# Side-chain swaps in a nanobody against an Abi-like protein

The target, an Abi-like protein from Pseudomonadota (possibly one domain of it): MILIFQMMPMNWSDLEKHFSSARLSRYRASCAGDEVKAATAYVNNMLLAEAMMPMLSVLEIALKNGIHRRLSALYHRADWWEAWASDQAFAWQSREVASAKNKLQRRSEAATTDKIVAELAFGFWSSLFNGSFQTVLWKDLRLVFPRCPKHQRKRQTISSALNLIRNLRNRVFHHEQLLWLTPSLLDLHMKGTEVIGWLDPQLVPWLAQYDRLPATWAISQGYGFG

The starting nanobody: QVQLVESGGGVVQPGRSLRLSCAASGFTGDVFYMGWYRQAPGKQRELVASIMVDVGVKNYADSVKGRFTISRDNSKNTMYLQMNSLKPEDTAVYYCATILKGRGRPKLYWGQGTQVTVSS

The site is largely helical and lies near the end of the target sequence. The nanobody's CDR1 and CDR3 loops cover target Leu186, Asp187 and Met190, while CDR2 lies along the stretch from target Pro205 to Pro214. Framework side chains rest against target Ala215, Ala218 and Ile219.

All structures and binding outcomes here are computed, and none is measured. Numbering is sequential along each chain, with no antibody scheme, and residues belong to the nanobody unless assigned to the target. Each step starts from the incumbent, the best design so far, and is compared with it.

## 1. Val55 to Pro and Arg105 to Asn

With these swaps, predicted binding comes out weaker than for the incumbent. Pro55 meets target Pro205 as valine does, but Asn105 gives up arginine's salt bridge to target Asp187 and its contact with target Pro183. Losing the charge pair is a plausible cause, although proline may also strain CDR2. The starting design stays.

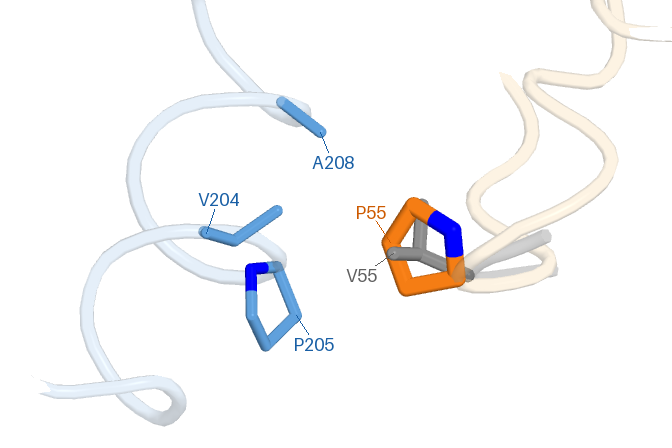
Val55 to Pro beside target Val204, Pro205 and Ala208, with the old side chain gray, the new one orange and target residues blue. These views use one predicted model apiece and draw its polar contacts as dashes; a bond that most other predictions lack is treated as absent in the text.

## 2. Met52 to Thr and Pro106 to Arg

This variant's predicted affinity decreases, and it is dropped. Met52 spans target Ala208, Asp211 and Pro214, whereas the shorter threonine makes no lasting contact. Arg106 gains a backbone hydrogen bond to target Asp187 but loses proline's contact with target Leu186. Either loss of packing could matter.

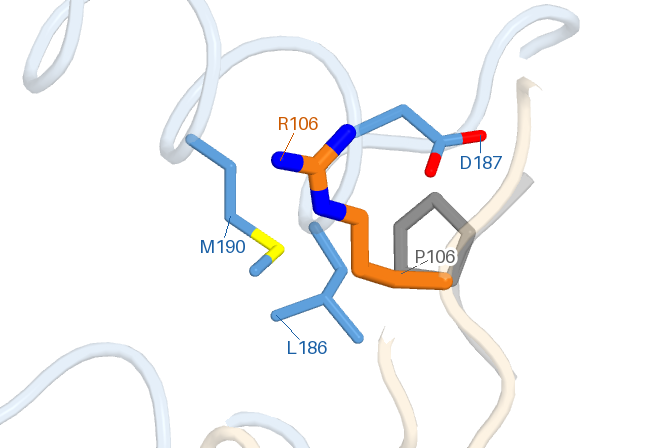
Pro106 to Arg beside target Leu186, Asp187 and Met190.

## 3. Val57 to Arg and Pro106 to Lys

The pair is predicted to render the nanobody far less potent at binding, so the incumbent stands. Arg57 hydrogen-bonds to the backbone of target Gln209, but leaves target Pro205 and Ala208 and brings its positive charge near target Arg212. Lys106 loses contact with target Asp187, and the whole nanobody shifts. Repulsion and lost packing may both contribute.

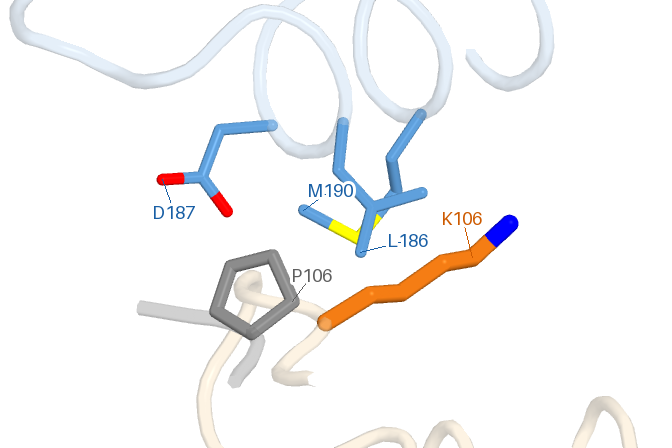
Pro106 to Lys with target Leu186, Asp187 and Met190.

## 4. Tyr33 to His and Ile99 to Arg

For predicted binding, these swaps are strongly detrimental, and neither is kept. In the incumbent, Tyr33 rests on target Pro214 and Ile99 on target Leu186. The variant cannot be placed reliably, so its contacts are unknown. A smaller polar ring and a charged chain may suit these nonpolar partners poorly.

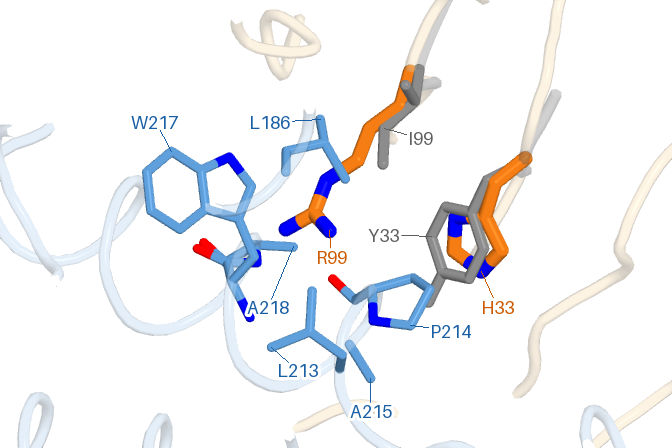
Tyr33 to His and Ile99 to Arg, overlaid on the incumbent's pose, near target Leu186, Pro214, Ala215 and Trp217.

## 5. Phe32 to Tyr and Lys101 to Arg

With these swaps, modelled binding comes out stronger, and the variant becomes the incumbent. Both positions touch target Met190 before and after. Nearby, Tyr33 gains target Ala215 and Ile99 gains target Pro214, while Met52 loses target Asp211 and Arg105 loses target Pro183. The loops may sit more snugly, but neither swap can be credited alone.

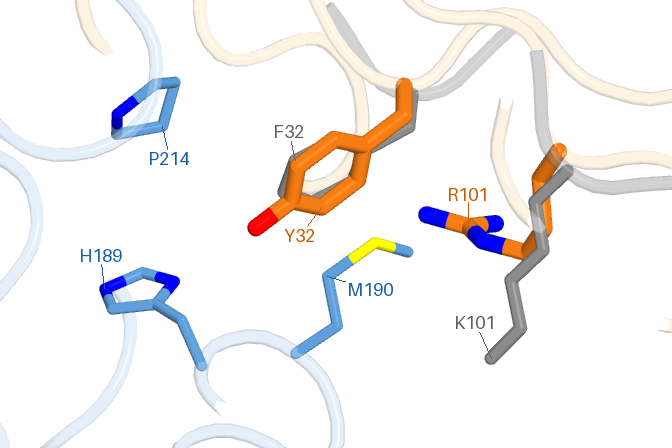
Phe32 to Tyr and Lys101 to Arg with target His189, Met190 and Pro214.

## 6. Tyr32 to Phe and Val55 to Ile

The variant's computed affinity decreases, so Tyr32 and Val55 remain. The larger Ile55 adds target Val204 to its contacts, and Phe32 still meets target Met190. However, the contacts that Tyr33 and Ile99 gain in step 5 disappear. This hints that tyrosine supports the neighboring packing, though isoleucine could carry its own cost.

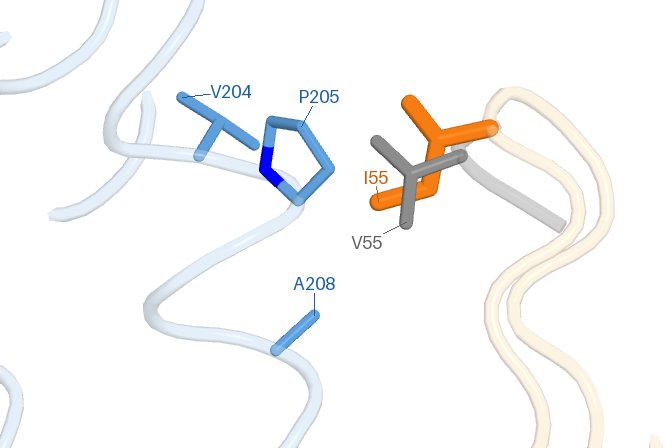
Val55 to Ile beside target Val204, Pro205 and Ala208.

## 7. Pro106 to Ser

This swap is expected to make the nanobody a more potent binder, and it is carried forward. Proline only lies against target Asp187, whereas serine hydrogen-bonds to it through both backbone and side chain. The Arg105 backbone also bonds to that aspartate, and Gln44 to target Tyr223. Serine offers an amide hydrogen and a hydroxyl that proline lacks, which probably outweighs its lost contact with target Leu186.

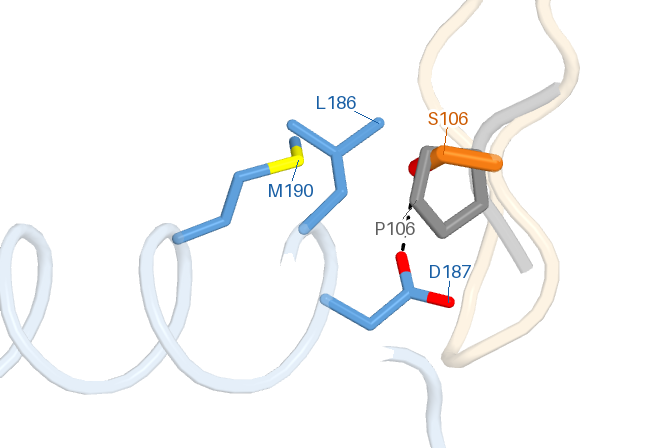
Pro106 to Ser with target Leu186, Asp187 and Met190.

## 8. Met52 to His and Val57 to Leu

For modelled binding, the pair is detrimental and is set aside. His52 loses methionine's contact with target Pro214 and only grazes target Ala208 and Asp211. Leu57 keeps target Ala208 and Gln209 but loses target Pro205. Poorer cover of the two target prolines may explain the decline.

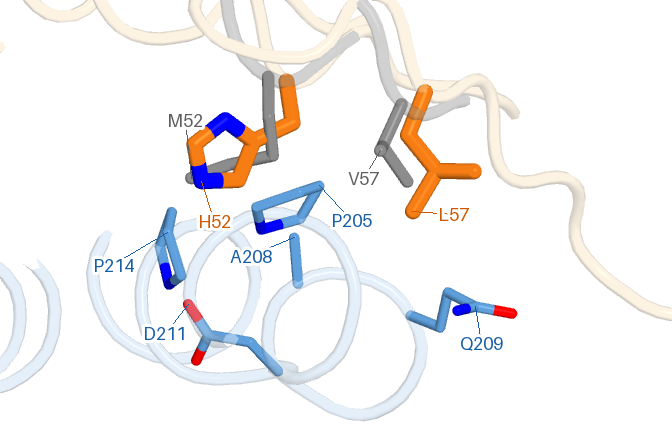
Met52 to His and Val57 to Leu among target Pro205, Ala208, Gln209, Asp211 and Pro214.

## 9. Tyr32 to Arg and Tyr33 to Trp

With these swaps, predicted binding comes out about equal to that of the incumbent, which stays. Arg32 still meets target Met190 and adds hydrogen bonds to target His189 and the backbone of target Leu186. Trp33 covers target Pro214 and Ala215 as tyrosine does. The Gln44 and Arg105 hydrogen bonds from step 7 disappear, perhaps offsetting the gains.

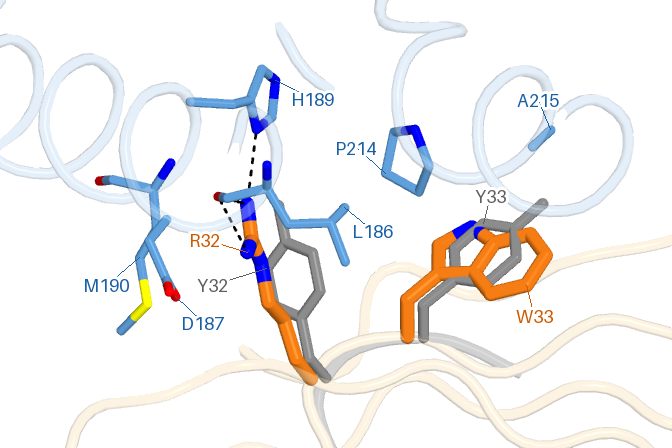
Tyr32 to Arg and Tyr33 to Trp near target Leu186, His189, Met190, Pro214 and Ala215.

## 10. Tyr32 to Asn and Leu108 to Asn

This variant's predicted affinity falls sharply, and it is discarded. Asn32 still touches target Met190. Asn108 keeps target Ala218 but loses target Gln221, and Trp110 parts from target Gly222. These modest changes hardly explain so large a fall, although small polar amides presumably bury less nonpolar surface.

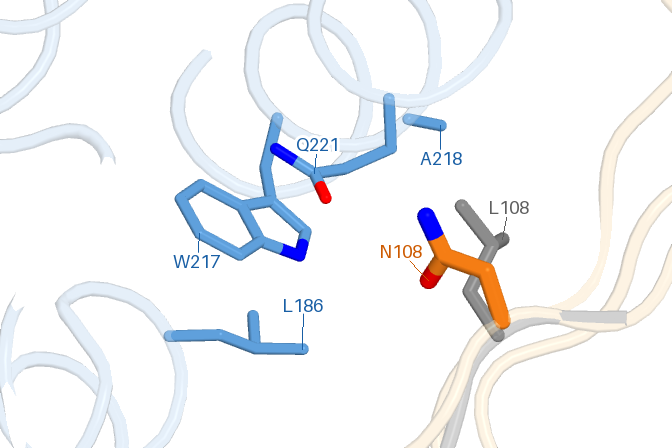
Leu108 to Asn beside target Leu186, Trp217, Ala218 and Gln221.

## 11. Met52 to Phe and Asn59 to Gln

Together these swaps are predicted to render the nanobody more potent at binding, and both enter the incumbent. Met52 by now touches only target Pro214, while the phenyl ring also reaches target Ala208 and Asp211. Gln59, a methylene longer than asparagine, keeps the hydrogen bond to the target backbone at Ala208 and adds one at target Asp211. Broader packing, the added bond or both may be responsible.

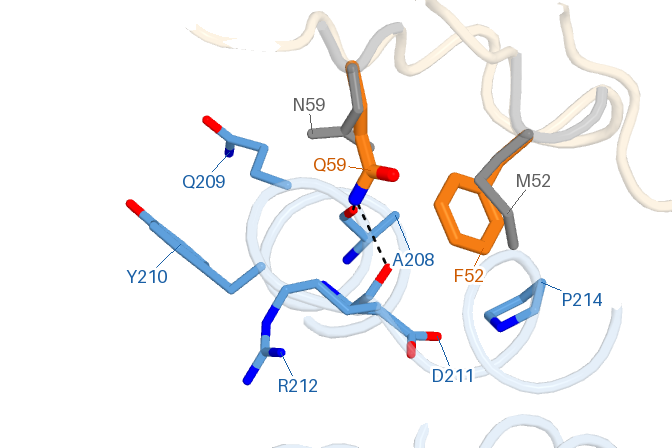
Met52 to Phe and Asn59 to Gln with target Ala208, Gln209, Asp211 and Pro214.

## 12. Tyr32 to Val

For computed binding, this swap is detrimental, so tyrosine stays. Valine scarcely reaches target Met190, Arg101 loses that residue too, and Tyr33 loses target Ala215. The effect here belongs to position 32 alone, suggesting that a short, branched side chain can neither cover the methionine nor support its neighbors.

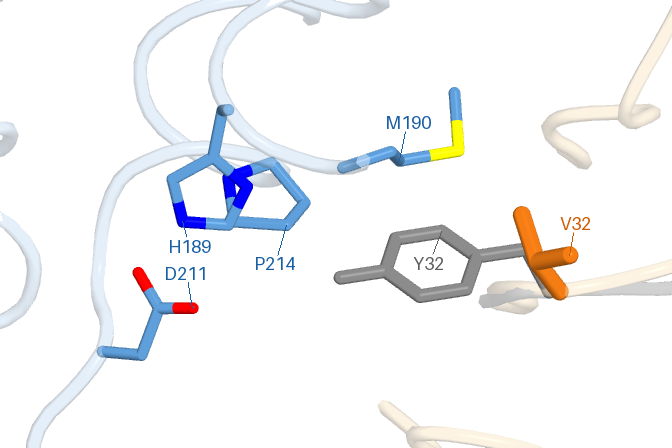
Tyr32 to Val near target His189, Met190, Asp211 and Pro214.

## 13. Gly104 to Pro

With proline here, predicted binding comes out level with the incumbent, and glycine is retained. Either residue only brushes target Asp187, so this peripheral part of CDR3 appears to tolerate a stiffer backbone.

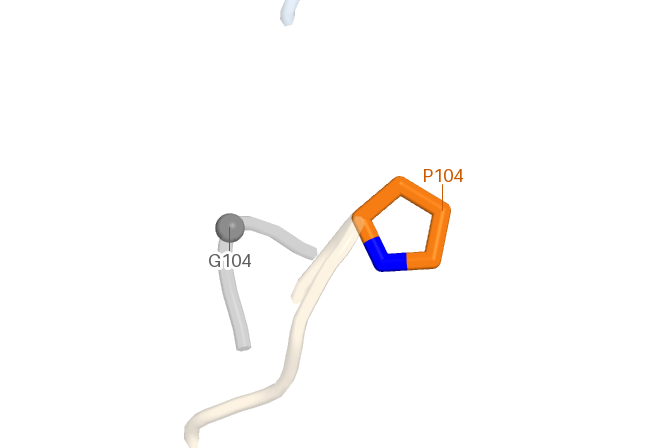
Gly104 to Pro, with no target residue close enough to draw.

## 14. Arg101 to Asn

The variant's modelled affinity is maintained, and the incumbent keeps Arg101. Asparagine touches target Met190 as arginine does, and the Gly42 backbone gains a hydrogen bond to target Gln6. A positive charge at position 101 seems dispensable.

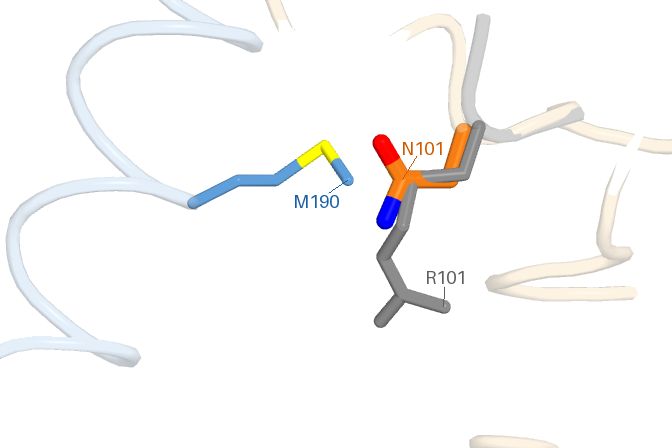
Arg101 to Asn beside target Met190.

## 15. Val55 to Thr

This swap is expected to leave the nanobody about equally potent at binding, and valine remains. Threonine has a similar branched shape and also rests on target Pro205, with no evident gain from its hydroxyl.

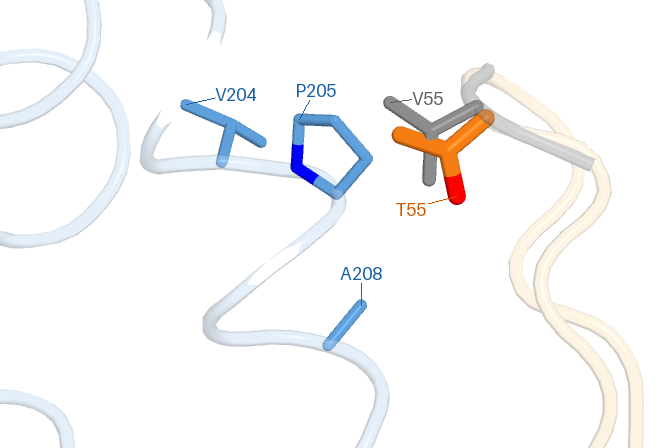
Val55 to Thr with target Val204, Pro205 and Ala208.

## 16. Arg101 to Gly and Leu108 to Asp

For predicted binding, the pair is strongly detrimental and is not adopted. Gly101 all but loses target Met190. Asp108 gives up leucine's packing against target Ala218 and only skims target Trp217 and Gln221. A carboxylate is costly to bury, and the parallel with step 10 points toward Leu108, though neither step isolates it.

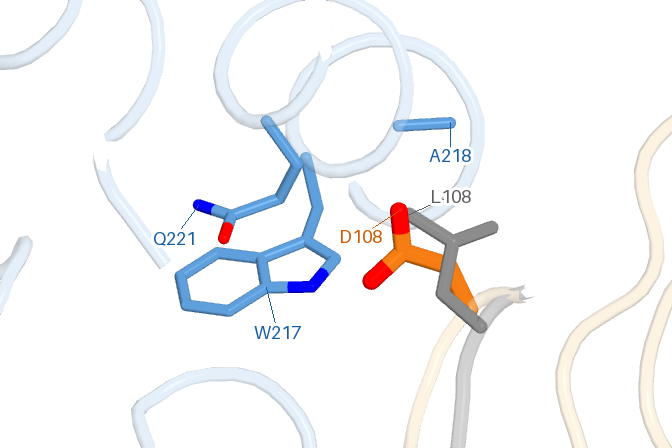
Leu108 to Asp beside target Trp217, Ala218 and Gln221.

## 17. Gly104 to Lys

With lysine here, computed binding comes out about the same, and the incumbent is unchanged. Like glycine, Lys104 makes only glancing contact with target Asp187, forming no salt bridge. A new contact between Arg45 and target Tyr223 brings no evident benefit.

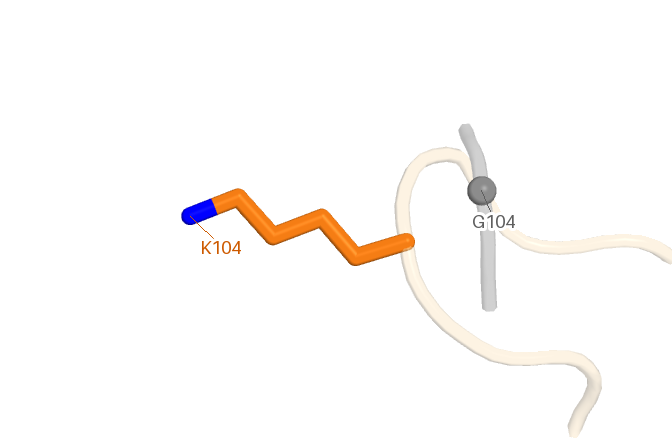
Gly104 to Lys, with no target residue near enough to show.

## The final design and what the predictions favor

The best design overall comes from step 11 and is predicted to bind far better than the start. It carries Phe32 to Tyr, Met52 to Phe, Asn59 to Gln, Lys101 to Arg and Pro106 to Ser, and its interface is modelled with confidence.

Its sequence: QVQLVESGGGVVQPGRSLRLSCAASGFTGDVYYMGWYRQAPGKQRELVASIFVDVGVKQYADSVKGRFTISRDNSKNTMYLQMNSLKPEDTAVYYCATILRGRGRSKLYWGQGTQVTVSS

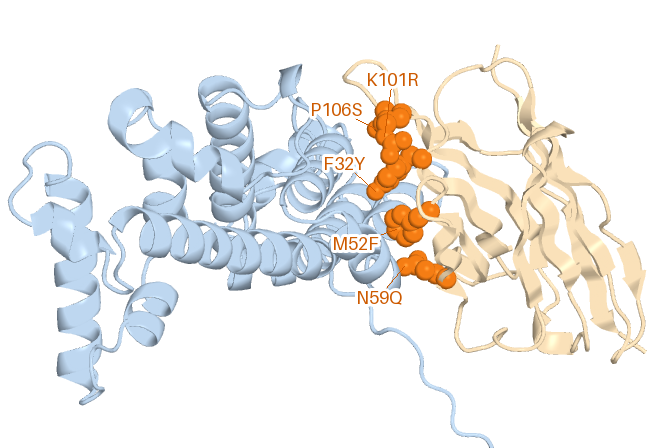
The final complex, with the target pale blue, the nanobody pale orange and side chains that differ from the start as orange spheres.

The predictions favor broad nonpolar cover of the target's helices. Aromatic rings at positions 33 and 52 meet target Pro214, valines at 55 and 57 meet target Pro205, Ile99 covers target Leu186, and Leu108 lies against target Ala218 and Gln221. Framework Tyr37, Leu47 and Trp110 complete the patch around target Ala215 and Ala218. Position 32 is best served by a side chain long enough to cover target Met190, such as tyrosine.

The favored polar groups are hydrogen-bond donors with a partner in reach: serine at 106 for target Asp187 and, in company with Phe52, glutamine at 59 for the target backbone. There is latitude for proline or lysine at 104, asparagine at 101 and threonine at 55.

The predictions argue against valine at 32. Less certainly, because the evidence comes from paired swaps, they disfavor polar residues at 52 and 108, arginine at 57 or 99, long basic side chains at 106, and removal of Arg105.